A site that mixes oily helical side chains with serines, lysines and exposed backbone poses a double problem: a binder must cover the hydrophobic surface while leaving polar groups with a partner or with access to water. The target here, an anti-sigma factor antagonist, presents such a site to a nanobody.

Target sequence: MSFNTEERYNCVIIEFKGNVMGGPDAIELNTTLHELIDSGKKNVVVDLARVKFMNSSGLGMLIGGLTTMRNAGGDLRIANAADKIESLLIITKLITVFEHFRSLDEAVASFEKQ

Starting nanobody: QVQLQESGGGLVQPGGSLRLSCAASGFINDESISYWVRQAPEKGLEWVSTILQGSGFTFYKESVKGRFTVSRDNAKNTLYLQMNSLKPEDAAQYYCATVEPPDDEDYEDYRGQGTQVTVSS

Backbone model:
């Protein structure tokens, strides 16, 4: 299992336990997000605190999740990206695609402002 | 040890089309992230498009969305940019670049020397 989930009153936190590389993880994430939507939970925070690396498939997995949540009327936001991950997002201009936050608490709070 | 070589630039009238190619001369990880940037005279580098090779997702600067298409042939180690409905504002030196994750250093582009696109009336 590559990630844990934790429910909060306003969102679900998905914490990746290690590097984000796609493959079987992408199928598992997609299944989880659709189950959340089916239960009325449309807001997700992805916690990247334990993530040291991403590859192209891993980034694609997160963008696919973002698209899924936005199509359902919610959002997928990221928290705790390490400097190297943030630099990758800046270089590829994917930093403008996600709402991103330095801390998990800030990301969770962002959903309270409508 | 990767060298990137752009080709396909040239002079075109407004509304015309060009297809840029970016051939790699060494091995590139098929989970790399590839992108196009451009530079007009007296301006900085401007991002144009990104492709996530492992997933196939593509992203575009808003001003080129719908007119440009980025693609990659992994078997040929070649990145493409199809540019349609060209405007004078698209005139620039176009560079392809590749980032190979995981990487223990700051981003260092494998970036070609570029190919010139000129759009003139």
């Amino acid at each position: 299992m590559s990630f844990n989930t934790e429910e909060r009153y306003n969102c679900v936190i998905i914490e990746f336990k290690g590097n984000v590389m796609g493959g079987p993880d992408a199928i598992e994430l997609n299944t989880t997000l659709h189950e959340l939507i089916d239960s009325g939970k449309k807001n997700v925070v992805v916690d990247l605190a334990r993530v040291k690396f991403m590859n192209s498939s891993g980034l694609g997995m997160l963008i696919g999740g973002l698209t899924t949540m936005r199509n359902a009327g919610g959002d997928l936001r990221i928290a705790n990206a390490a400097d190297k991950i943030e630099s990758l997002l800046i270089i590829t201009k994917l930093i403008t695609v996600f709402e991103h936050f330095r801390s998990l608490d800030e990301a969770v709070a962002s959903f309270e402002k409508q | 040890q990767v060298q990137l070589q752009e080709s396909g630039g040239g002079l075109v009238q407004p509304g015309g089309s060009l297809r840029l190619s970016c051939a790699a001369s060494g091995f590139i990880n098929d989970e790399s992230i590839s992108y196009w940037v451009r530079q007009a005279p007296e301006k900085g580098l401007e991002w144009v498009s990104t492709i996530l090779q492992g997933s196939g997702f593509t992203f575009y600067k808003e001003s080129v969305k719908g007119r440009f298409t980025v693609s990659r042939d992994n078997a040929k180690n070649t990145l493409y940019l199809q540019m349609n409905s060209l405007k004078p504002e698209d005139a620039a030196q176009y560079y392809c670049a590749t980032v190979e994750p995981p990487d223990d250093e700051d981003y260092e582009d494998y970036r070609g020397q570029g190919t010139q696109v000129t759009v003139s009336s």

Every structure and binding effect described here is computed, and none is measured. Residues are numbered sequentially along each chain, without an antibody numbering scheme. All edits are to the nanobody, and each mutant is made from, and compared with, the best design so far.

## Mutant 1: L52->H

With L52->H in CDR2, the nanobody is predicted to bind more weakly. The leucine rests against target L59 and L94, whereas the histidine mutant has no reliable modelled placement. A polar ring is probably a poorer partner for these aliphatic side chains, and L52 stays.

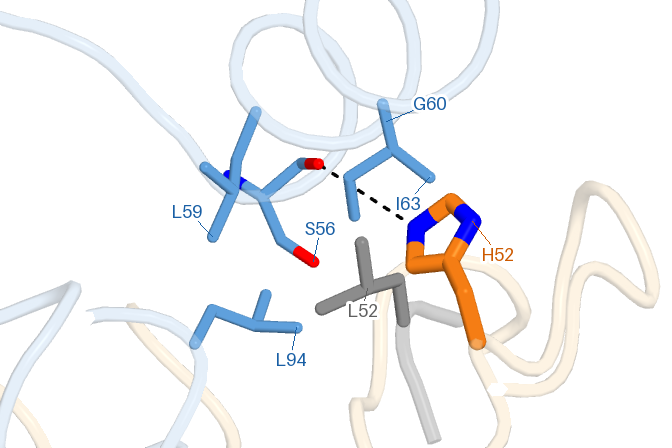
L52->H, with the old side chain in gray, the new one in orange, and target S56, L59, G60, I63 and L94 in blue. In every panel, a dashed line is a polar contact in that particular model; the discussion ignores those that don't recur across predictions.

## Mutant 2: Y35->S/E105->I

Pairing Y35->S in CDR1 with E105->I in CDR3 makes binding far less likely, by the model. Beforehand, Y35 lies against target I91 and the backbone of E105 hydrogen-bonds to target K84. Losing the large ring may uncover hydrophobic surface, but the new pose is uncertain and the two effects cannot be separated.

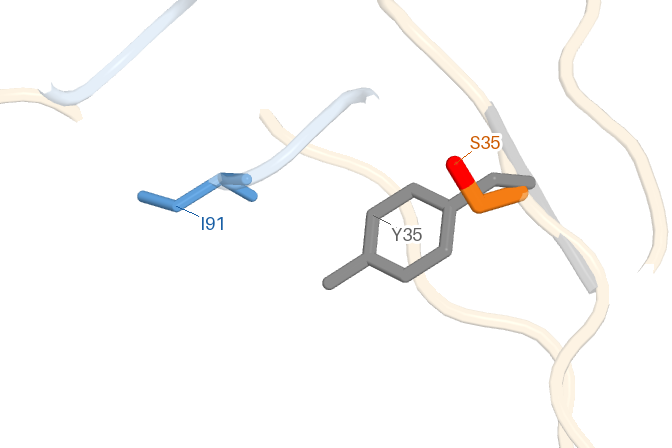
Y35->S near target I91, with the mutant overlaid on the earlier design's pose.

## Mutant 3: S55->V

The CDR2 edit S55->V is expected to give a stronger binder. Serine only grazes target S56, S57 and G60, while valine settles against target S57. Its branched side chain probably fills a little more space along the helix, even beside a polar residue. V55 is carried forward.

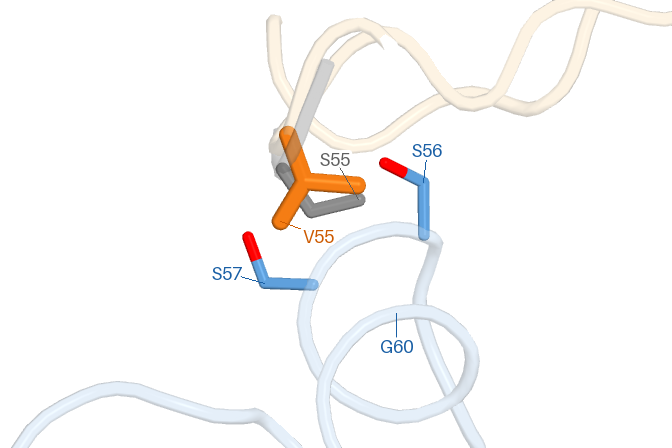
S55->V beside target S56, S57 and G60.

## Mutant 4: E105->F

E105->F, in CDR3, underperforms in silico. In the best design so far, the glutamate has no persistent target contact, and the phenylalanine merely brushes target F53 and K84. The edit may expose an oily ring while removing a negative charge near a lysine. E105 is retained.

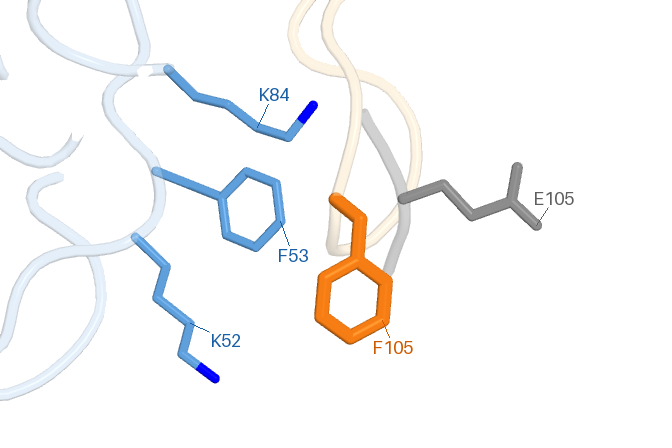
E105->F with target K52, F53 and K84.

## Mutant 5: Y35->M/F57->T

Y35->M/F57->T, spanning CDR1 and CDR2, is predicted to bind much more weakly. It removes the rings of Y35, on target I91, and F57, on target G60, and no dependable pose results. Flexible methionine and small threonine may be poor substitutes for broad aromatic faces, though either edit could be responsible.

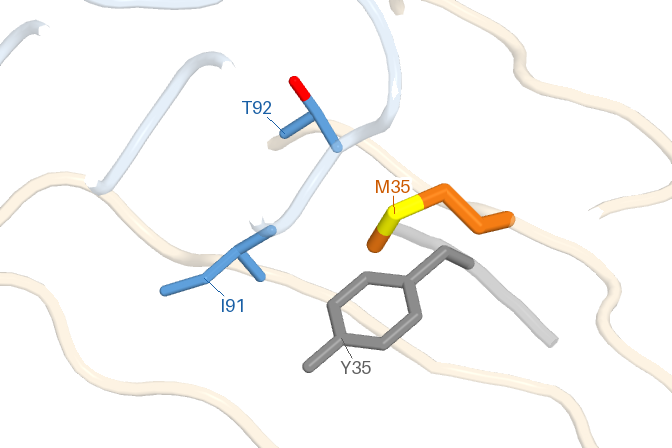
Y35->M beside target I91 and T92.

## Mutant 6: Y35->E

On its own, Y35->E leaves the nanobody far less likely to bind, by the model. The glutamate cannot be placed with confidence, but this single edit shows that the position matters. A carboxylate is costly to strip of water, so it probably cannot cover target I91 as tyrosine does.

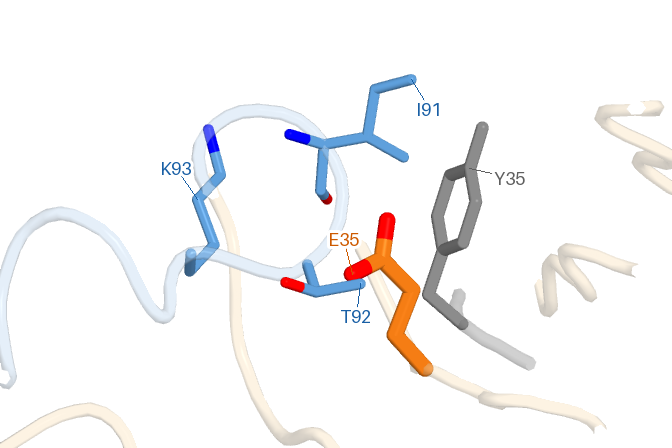
Y35->E with target I91, T92 and K93.

## Mutant 7: L52->Q

L52->Q in CDR2 is expected to make a much weaker binder. Here the leucine touches target S56, L59 and L94, while the mutant's arrangement is uncertain. As with histidine, the likely cost is a polar group facing a largely hydrophobic patch.

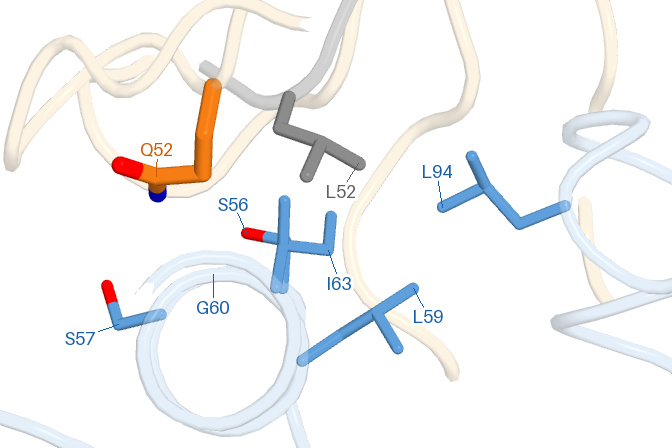
L52->Q among target S56, S57, L59, G60, I63 and L94.

## Mutant 8: T50->L

The mutant carrying T50->L in CDR2 underperforms by a wide margin in silico. Threonine hydrogen-bonds to the backbone of target T92, which a leucine side chain cannot do. Added bulk may also crowd the interface, although there is no trustworthy pose to check this against.

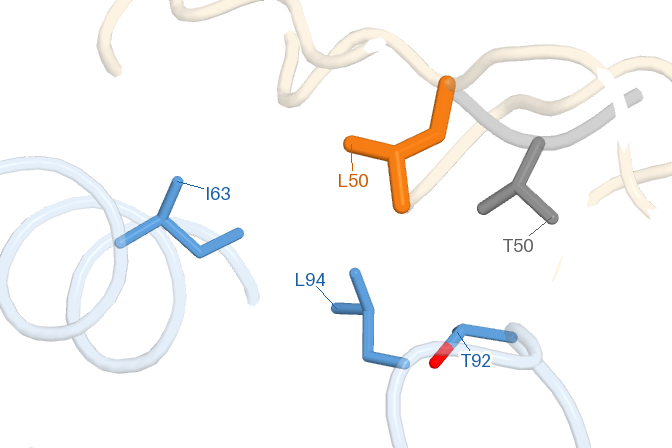
T50->L near target I63, T92 and L94.

## Mutant 9: D109->L

With D109->L in CDR3, the nanobody is predicted to bind much more tightly. Aspartate hardly reaches target I91, whereas leucine packs against it, and binder F59 gains a contact with target V97. Replacing a charge with hydrocarbon beside an isoleucine plausibly extends the hydrophobic interface. L109 joins V55 in the best design so far.

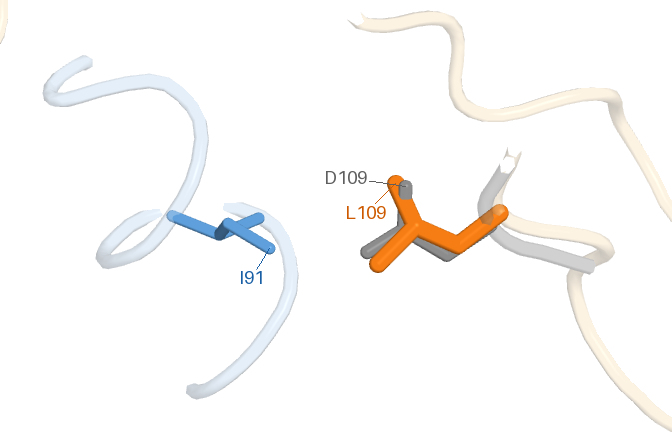
D109->L beside target I91.

## Mutant 10: S32->A/V55->S

Combining S32->A in CDR1 with V55->S in CDR2 makes binding far less likely, by the model. The backbone hydrogen bond from binder S32 to target S56 gives way to a glancing contact, as does V55's packing against target S57 and G60. Undoing the earlier valine gain probably explains some of the loss. Alanine might also shift its loop, but it is not tested alone.

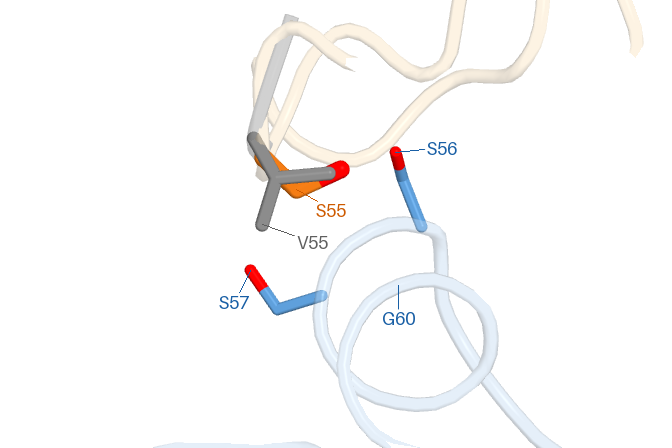
V55->S with target S56, S57 and G60.

## Mutant 11: F59->Y/L109->W

F59->Y/L109->W, in CDR2 and CDR3, outperforms the best design so far in silico. F59 touches target I63, L94 and V97; tyrosine keeps the last of these, meets target K93 and hydrogen-bonds to target T96. Tryptophan spans target L88 and I91, where leucine reaches only I91.

Elsewhere, binder I33 gains target L59, F57 gains target L94, and the Q53 backbone bonds to target S56. Binder E31 loses hydrogen bonds to target S56, and V55 loses its packing on target S57. The added hydroxyl and the broader ring could each help, so neither gets sole credit. Both are carried forward.

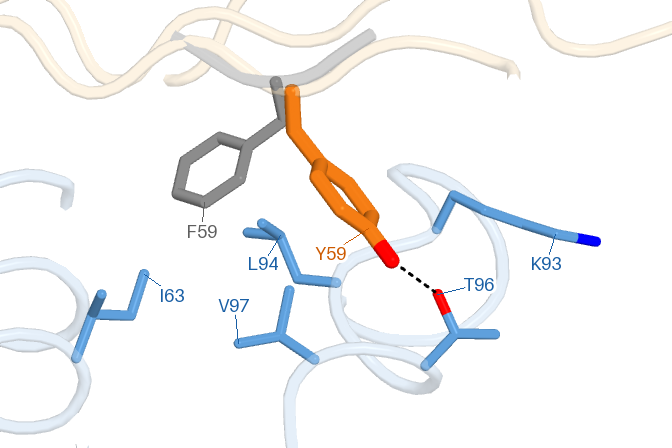
F59->Y among target I63, K93, L94, T96 and V97.

## Mutant 12: W109->T

A weaker binder is expected from W109->T in CDR3. Threonine only skims target I91, giving up tryptophan's coverage of target L88 and I91. Hydrogen bonds rearrange elsewhere, and binder F57 and D106 lose their packing on target L94 and K84, respectively. This suggests that position 109 needs hydrophobic reach, without settling whether tryptophan beats leucine.

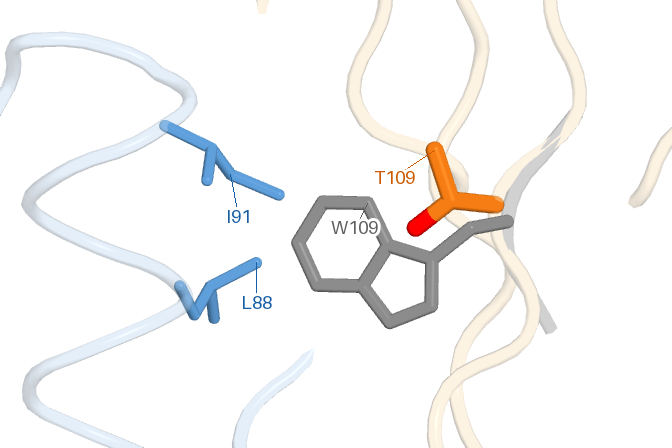
W109->T beside target L88 and I91.

## Mutant 13: Y35->R

The CDR1 mutant Y35->R is predicted to bind far more weakly. Tyrosine now contacts target I91 and T92, and arginine keeps only the former. Binder L52 gains target L94, but W47 loses its hydrogen bond to the target T92 backbone, T50 parts from target L94, and V99 from target L88. A flexible, charged side chain seems to unsettle the whole neighborhood.

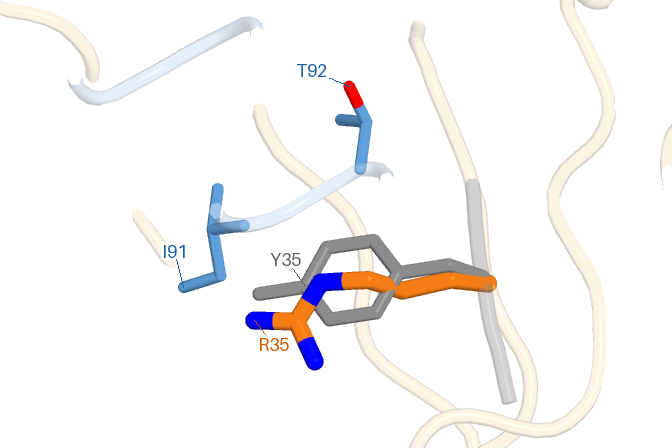
Y35->R with target I91 and T92.

## Mutant 14: V99->I

V99->I in CDR3 performs about the same in silico. Both side chains lean on target L88, so the extra carbon appears to be tolerated without adding anything useful. V99 stays.

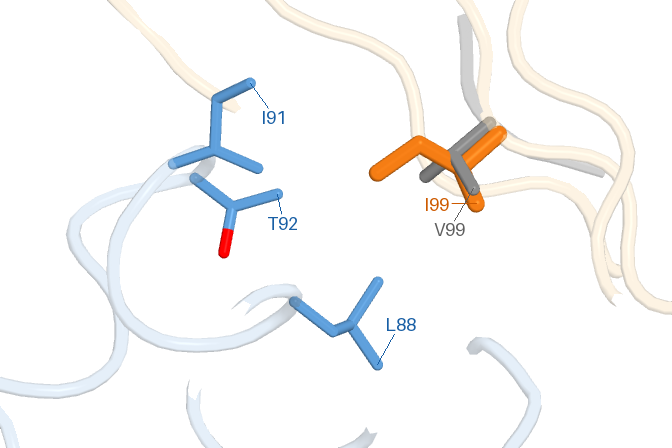
V99->I near target L88, I91 and T92.

## Mutant 15: L52->S

After L52->S in CDR2, the nanobody is much less likely to bind, by the model. Leucine sits against target L59, while serine makes no lasting contact. Together with histidine and glutamine, this points to a need for nonpolar bulk here.

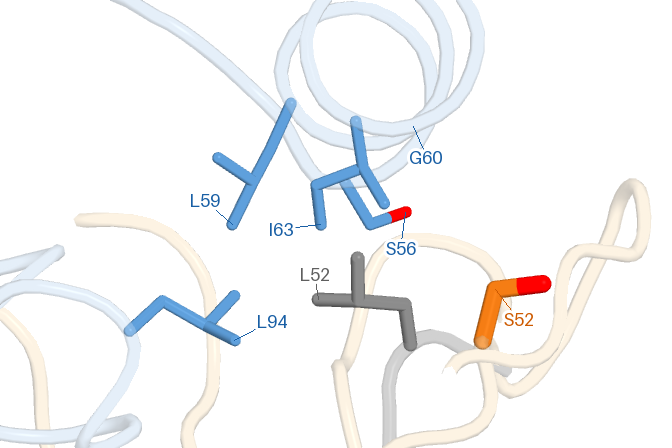
L52->S among target S56, L59, G60, I63 and L94.

## Mutant 16: I33->L/T50->V

I33->L/T50->V, in CDR1 and CDR2, is expected to be a far weaker binder. I33 nestles among target S56, L59, L88 and T92, while T50 bonds to the target T92 backbone and touches target L94. The mutant has no convincing pose. Both edits roughly preserve size, so altered branching at 33, the missing hydroxyl at 50, or both may be responsible.

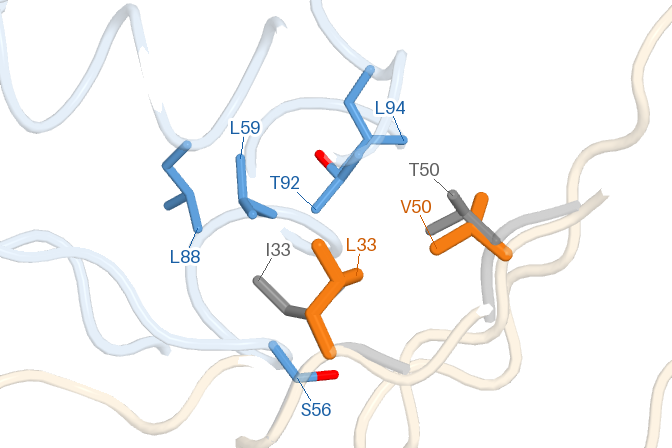
I33->L/T50->V overlaid on the earlier design's pose, with target S56, L59, L88, T92 and L94.

## Mutant 17: Y107->L

Y107->L in CDR3 underperforms heavily in silico. Tyrosine lies against target F53, K84 and L88 and hydrogen-bonds to the backbone of target M54; leucine retains only the first two contacts. Binder D106 also stops packing against target K84, although the E105 backbone gains a bond to it. Leucine probably lacks both the reach and the hydroxyl needed to bridge the target's loop and helix.

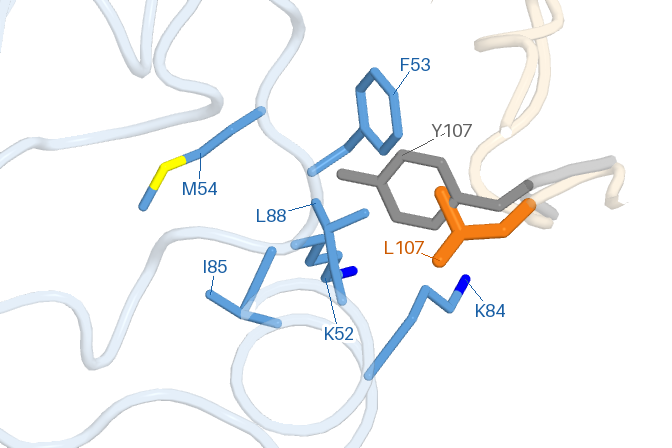
Y107->L with target K52, F53, M54, K84, I85 and L88.

## What this target wants

The best design overall is mutant 11, which differs from the start by S55->V/F59->Y/D109->W. It is predicted to bind much more tightly than the starting nanobody, and its interface is modelled with confidence.

Final sequence: QVQLQESGGGLVQPGGSLRLSCAASGFINDESISYWVRQAPEKGLEWVSTILQGVGFTYYKESVKGRFTVSRDNAKNTLYLQMNSLKPEDAAQYYCATVEPPDDEDYEWYRGQGTQVTVSS

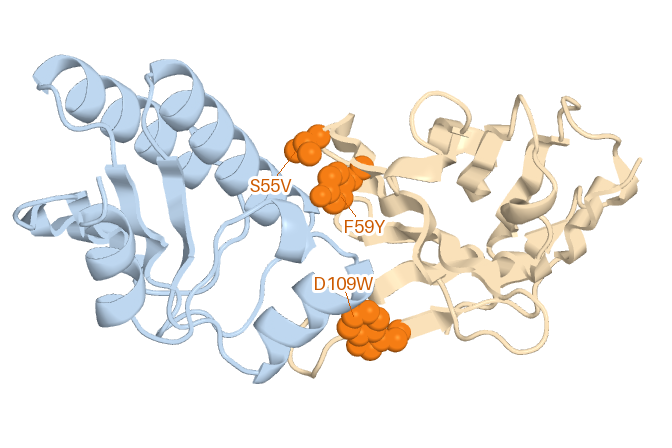
The final complex, with the target in pale blue, the binder in pale orange, and side chains that differ from the start as orange spheres.

The predictions favor hydrophobic cover over target L59, L88 and I91. On the binder, that means leucine at 52, tyrosine at 35 and a large nonpolar side chain at 109, with either valine or isoleucine at 99. Valine is preferred to serine at 55. I33, F57 and Y59 also belong to the favored interface, though they are edited only in double mutants.

The favored polar groups have specific partners: binder T50 bonds to the target T92 backbone, and Y107 to the target M54 backbone. In the final model, binder E31 also bonds to target N55, S56 and S57, and D106 forms a salt bridge with target K84, but no edit tests either.

The predictions disfavor charge at binder position 35, polar side chains at 52, short polar ones at 109, an aromatic ring with little to touch at 105, and trading the hydroxyl-bearing residues at 50 and 107 for plain hydrocarbon.